The competence protein ComFB from Bacilli presents a binder with a mixed chemical problem. Its helices expose aromatic and aliphatic side chains, interspersed with charged residues and bordered by a polar loop. A partner must cover the greasy surface while leaving nearby polar groups either paired or in water. The binder here is a helical miniprotein of 84 residues that faces the site with helices 1 and 4.

Target sequence: MAKPILKNVTEEIVLGLVRFLLQSPDYQTFCDCDDCQMTIASEALNNLPTYYVSSNDAREEAFIALKAPEQLEKINKRIITAIHTAGKKTNHKN

Starting binder sequence: LEDLIDDFWDFLPLKYNEILQSDERKLFRKNFDKESEKLTKEIKSKFEKKIKSLSDDDKKYMLNYMDVHIASMIMLLKMRIFHQ

The two are predicted to dock like this:
């Protein structure tokens, strides 16, 4: 039962947080379509370190490490910057 | 698993919004640590039944996934409540 995985845990977290932040009241004026989410996530991820793991145990350790307050602060700041840099303030068609 | 992640992201922003736009905000200002612990338990309780039907690996993943994003929401909530 040793099917290998290869995941960037930073990417998994950023994708969720982009979705969350774009739906929050602070960013209601920004488009939250799938294309905009990916564009914002891409901008944020290109400015964050990767955290690649190849097992489920390592993936759990990465989640635990990345939920530390200093790590979450870095990630959130990069996403907020990416929203303002790469986001669109009007809902464009999807 | 994917459906459960979607349900989680439907719920979490609504709860964040609700707290910031209601009298719950005052409760958080009064005792943030206590209210954030209650919020964490409430969110986990809401998804408990759906999580128990997952495989052991998926269950572990979903719990850790939720923990990270709940922690991030609490951090953002603290910033909004004490910086407004």

All structures here are computed, so every effect on binding is a prediction rather than a measurement. Each variant is compared with the baseline, the best design up to that point.

## Variant 1: D6E

D6E, in helix 1, is predicted to be neutral. Aspartate and glutamate both form a salt bridge with target R19, whose flexible side chain can probably accommodate either length. The baseline keeps D6.

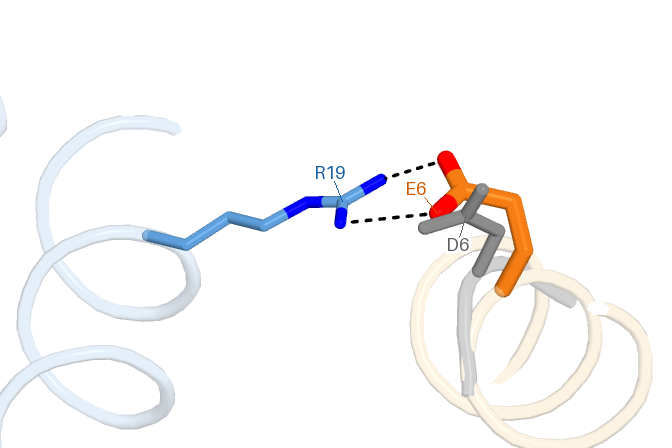
D6E beside target R19, with the old side chain in gray, the new one in orange and the target residue in blue. The close-ups each come from a single predicted structure, whose polar contacts are dashed; some don't hold up in repeat predictions, and the text doesn't count them.

## Variant 2: N64T

In helix 4, N64T is predicted to be deleterious and is dropped. Asparagine rests against target F63. Threonine keeps that contact and adds target E60, but binder H69 loses its hydrogen bond to the backbone of target I13. Threonine branches close to the main chain, which may suit this spot in the helix poorly.

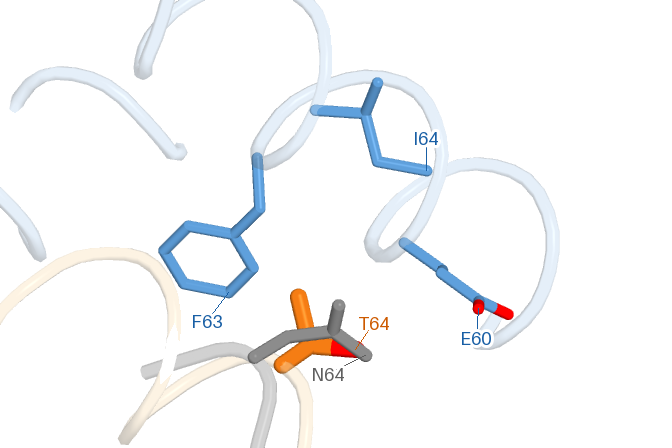
N64T with target E60, F63 and I64.

## Variant 3: H69V

The helix 4 mutation H69V is predicted to be neutral, so H69 stays. Histidine touches target G16 and L17 and hydrogen-bonds to the backbone of target I13. Valine keeps only L17, and binder S72 loses contact with target L72. The hydrogen bond appears dispensable, so its loss alone is unlikely to explain N64T.

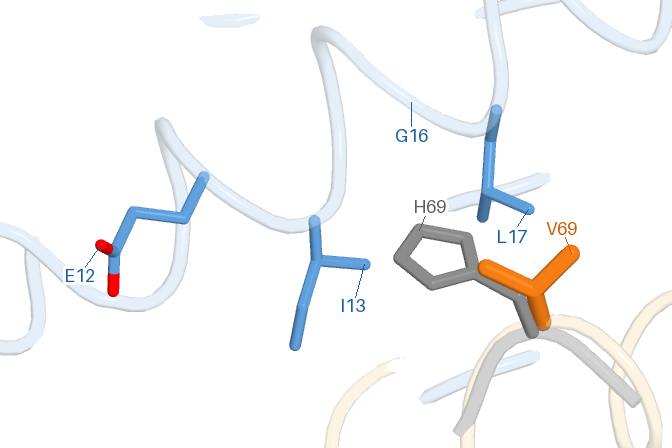
H69V with target E12, I13, G16 and L17.

## Variant 4: K49D

Reversing a charge in helix 3 with K49D is predicted to be neutral. Neither side chain makes a lasting contact with the target, which probably explains the indifference. The baseline is unchanged.

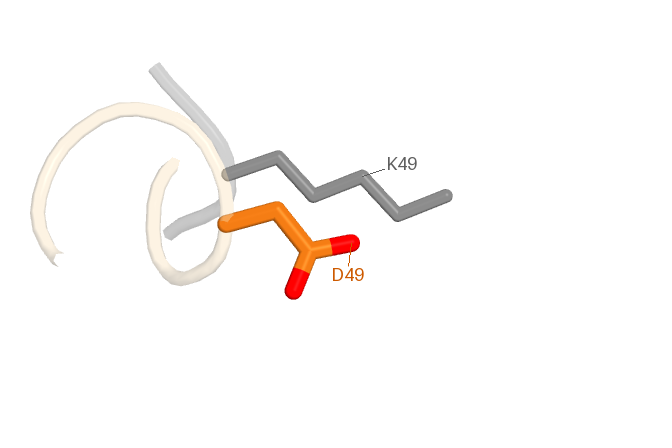
K49D, with no target residue near enough to draw.

## Variant 5: S72A

S72A, in helix 4, is predicted to be beneficial and enters the baseline. Both residues sit against target L17 and L72. Serine's hydrogen bond to target N76 disappears, while binder A71 gains contact with target K67. A hydroxyl among leucines may cost more to strip of water than its hydrogen bond repays, and alanine also favors a helix.

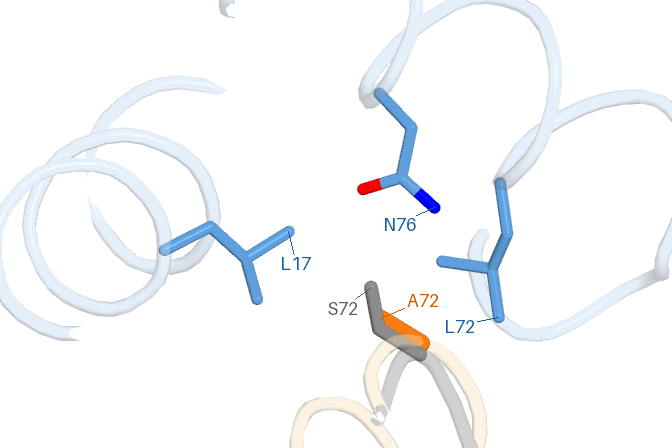
S72A with target L17, L72 and N76.

## Variant 6: A71G

At the neighboring position, A71G is predicted to be deleterious, and A71 is retained. Alanine leans on target K67, whereas glycine only grazes target L72. Binder D67 gains a salt bridge to target K67, and the binder A72 backbone bonds to target N76. These gains apparently cannot offset the missing methyl group and glycine's tendency to loosen helices.

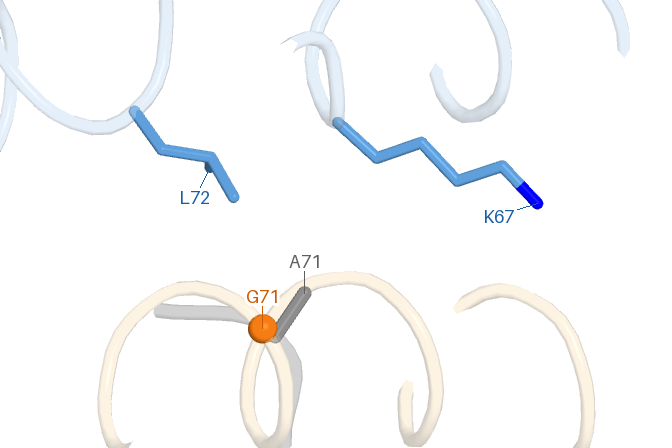
A71G with target K67 and L72.

## Variant 7: M75R

Adding a charge to helix 4 through M75R is predicted to be neutral. Methionine lies against target P69, L72 and E73. Arginine preserves the first two contacts and forms a salt bridge with E73, which may only repay the cost of taking the charges partly out of water. M75 remains.

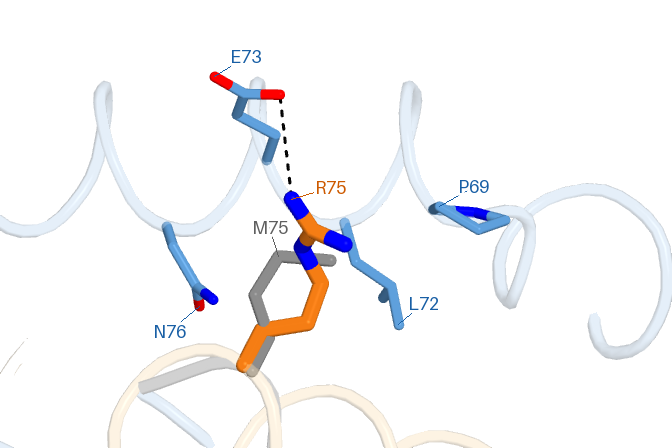
M75R with target P69, L72, E73 and N76.

## Variant 8: L12I and Y65I

Together, L12I in helix 1 and Y65I in helix 4 are predicted to be neutral, and neither is kept. Position 12 still meets target F20, and position 65 still meets target F63. Binder D10, N64 and D67 gain polar links to target R19, E60 and K67, respectively. Meanwhile, binder W9 leaves target F20, binder A71 leaves target K67, and binder H69 loses its hydrogen bond. The gains and losses may cancel.

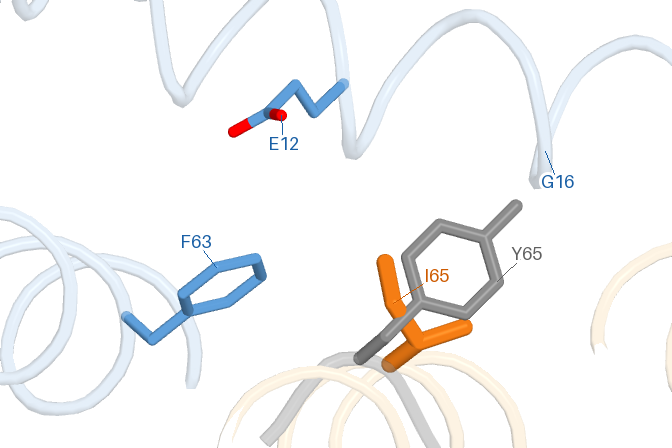
Y65I with target E12, G16 and F63.

## Variant 9: N64H

N64H, in helix 4, is predicted to be neutral and is set aside. Histidine maintains the contact with target F63, reaches target I64 and hydrogen-bonds to target E60, so added contacts need not bring a gain. Tolerance of this larger residue suggests that threonine's difficulty is shape rather than size.

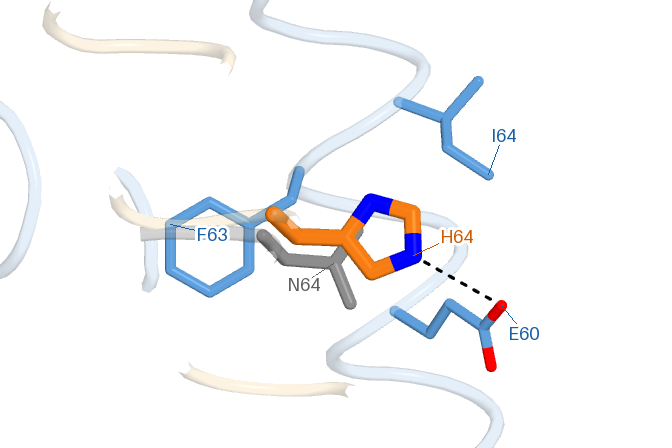
N64H with target E60, F63 and I64.

## Variant 10: K60V

Removing a helix 4 charge with K60V is predicted to be neutral. Lysine forms salt bridges with target D57 and E60, while valine simply touches E60. Competition from water may leave these ion pairs worth little. The baseline keeps K60.

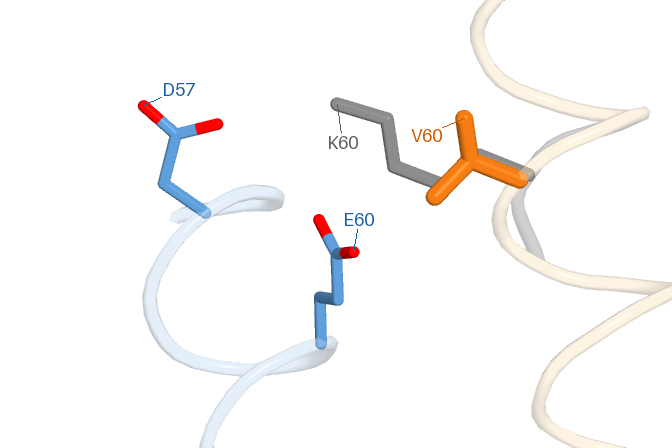
K60V with target D57 and E60.

## Variant 11: Y16I

In helix 1, Y16I is predicted to be deleterious and is discarded. Tyrosine spans target F20 and the target loop residues S24 and P25. Isoleucine reaches only F20, although the binder A72 backbone gains a hydrogen bond to target N76. The long, flat ring probably covers surface that a short, branched chain cannot.

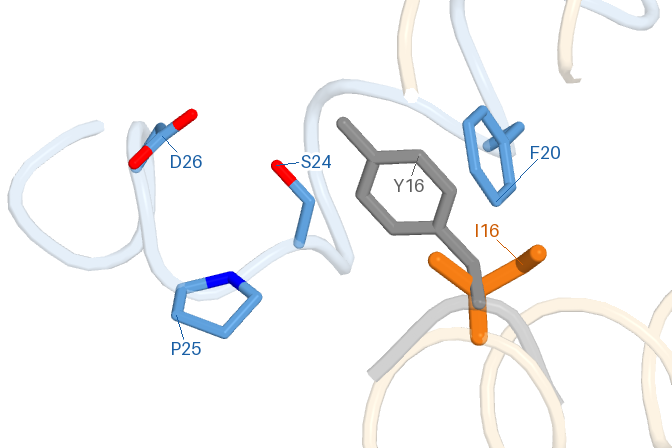
Y16I with target F20, S24, P25 and D26.

## Variant 12: Y16K and K60R

Pairing Y16K in helix 1 with K60R in helix 4 is predicted to be deleterious, so the baseline stands. K16 touches target F20 but misses the loop. R60 keeps the salt bridges to target D57 and E60, while close packing against E60 passes to binder N64. The resemblance to Y16I points toward the lost tyrosine, though this variant cannot separate the two mutations.

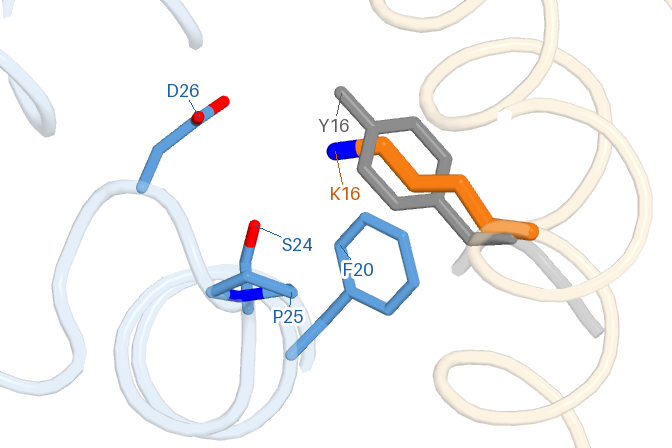
Y16K with target F20, S24, P25 and D26.

## Variant 13: V68K

V68K, in helix 4, is predicted to be strongly deleterious and is rejected. Valine nestles among target I13, F63 and K67. With lysine, the binder cannot be placed reliably on the target, so its contacts are unknown. A long, positive side chain probably fits badly in a largely nonpolar hollow beside another lysine.

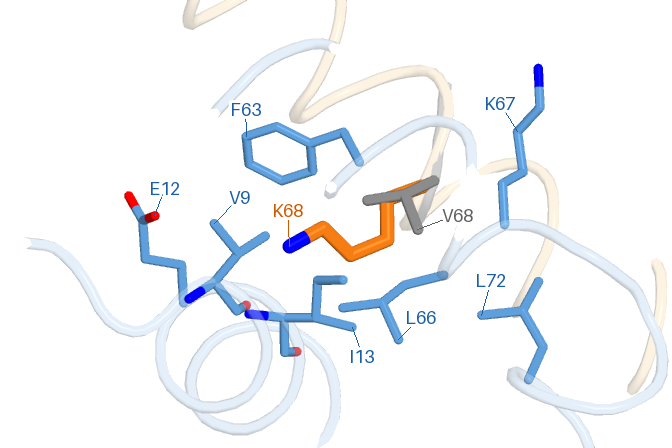
V68K laid onto the earlier design's pose, with target residues including I13, F63 and K67.

## Variant 14: P13A and M75L

The combination of P13A in helix 1 and M75L in helix 4 is predicted to be beneficial, and both are carried forward. Proline contacts target F20 and Q23, whereas alanine just brushes F20. Leucine holds target P69 and L72 but gives up E73.

Elsewhere, binder W9 trades target R19 for L17, and the binder A72 backbone bonds to target N76. Binder Y16 and H69 lose touch with target P25 and G16, respectively. The contacts offer no clear explanation. Removing proline may steady helix 1, or leucine may fit its patch better, but neither mutation can take the credit alone.

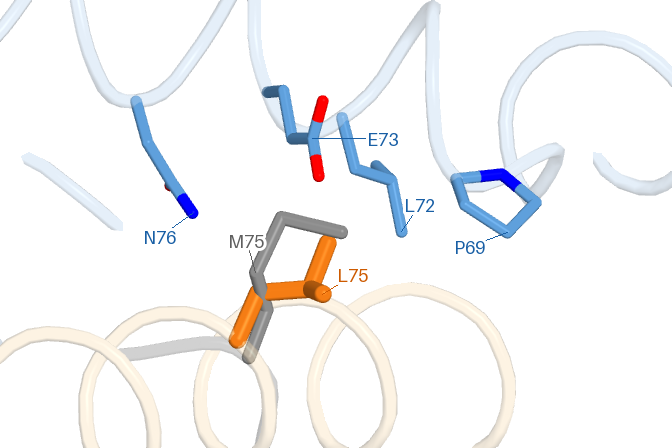
M75L with target P69, L72, E73 and N76.

## Variant 15: W9I

The helix 1 mutation W9I is predicted to be beneficial and joins the baseline. Tryptophan covers target G16, L17 and F20, while isoleucine covers G16, R19 and F20. Binder D6 and A13 now settle against target R19 and F20, respectively, and binder D10 hydrogen-bonds to target Q23, though binder Y16 loses a hydrogen bond to target D26. The smaller side chain may let the helix seat more snugly.

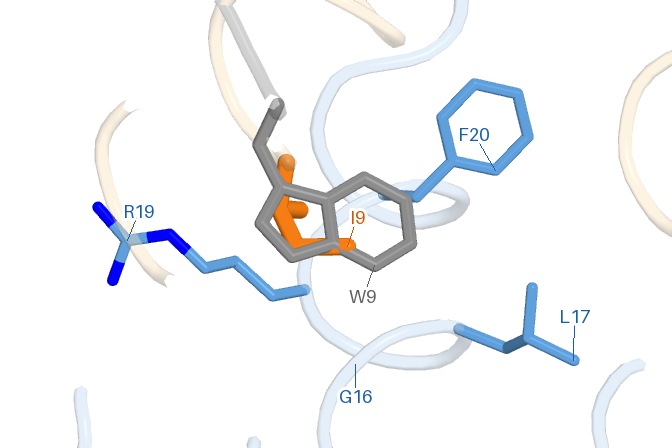
W9I with target G16, L17, R19 and F20.

## Variant 16: Y61F and N64S

Y61F and N64S, both in helix 4, are together predicted to be neutral and are not adopted. Phenylalanine retains target R59 and F63 but loses tyrosine's contact and hydrogen bond with target E12. Serine, like asparagine, touches target F63. Binder D57 and D67 gain contacts with target N56 and K67, respectively. The tyrosine hydroxyl seems dispensable, unless the other changes mask its loss.

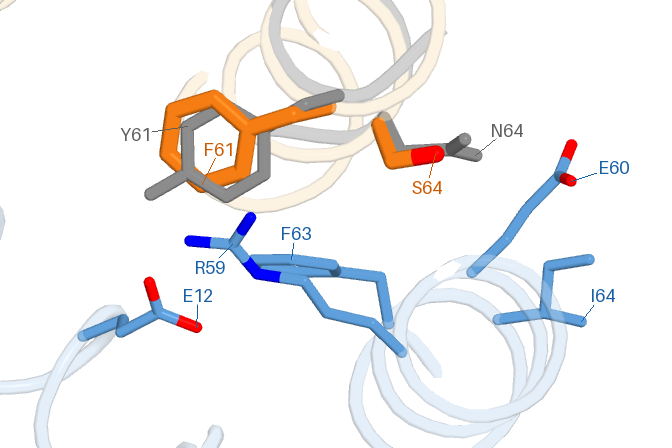
Y61F and N64S with target E12, R59, E60, F63 and I64.

## What the predictions favor

The best design overall carries W9I, P13A, S72A and M75L, and is predicted to be far better than the start, with a confidently modeled interface.

Final binder sequence: LEDLIDDFIDFLALKYNEILQSDERKLFRKNFDKESEKLTKEIKSKFEKKIKSLSDDDKKYMLNYMDVHIAAMILLLKMRIFHQ

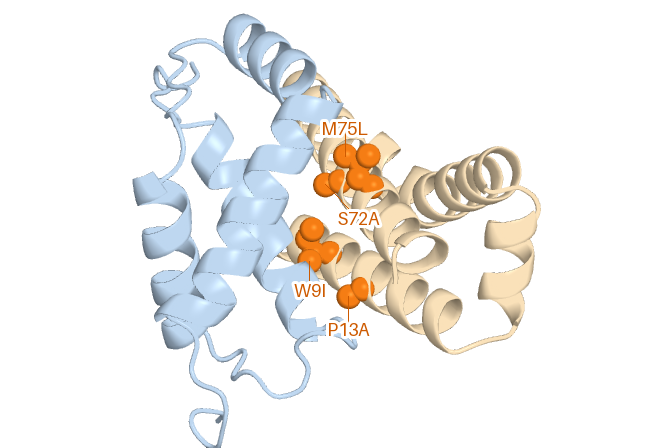
The whole final complex, with the target in pale blue, the binder in pale orange and side chains that differ from the start as orange spheres.

The predictions favor nonpolar coverage of target L17, F20, F63 and L72. On binder helix 1, that means isoleucine over tryptophan at position 9 and a tyrosine at 16 that extends toward the target loop. On helix 4, it means a compact hydrophobic residue at 68 and alanine at 71 and 72. Alanine at 13 and leucine at 75 are favored as a pair. Binder M73 and L76 also cover target F20, and binder R80 pairs with target D26, but no variant tests them.

The modeled interface tolerates the substitutions tried at binder positions 6, 60 and 69, and extra polar links at 64 or 75 bring no predicted gain. The predictions argue against threonine at 64, glycine at 71, replacing Y16 with isoleucine or probably lysine, and above all putting lysine at 68.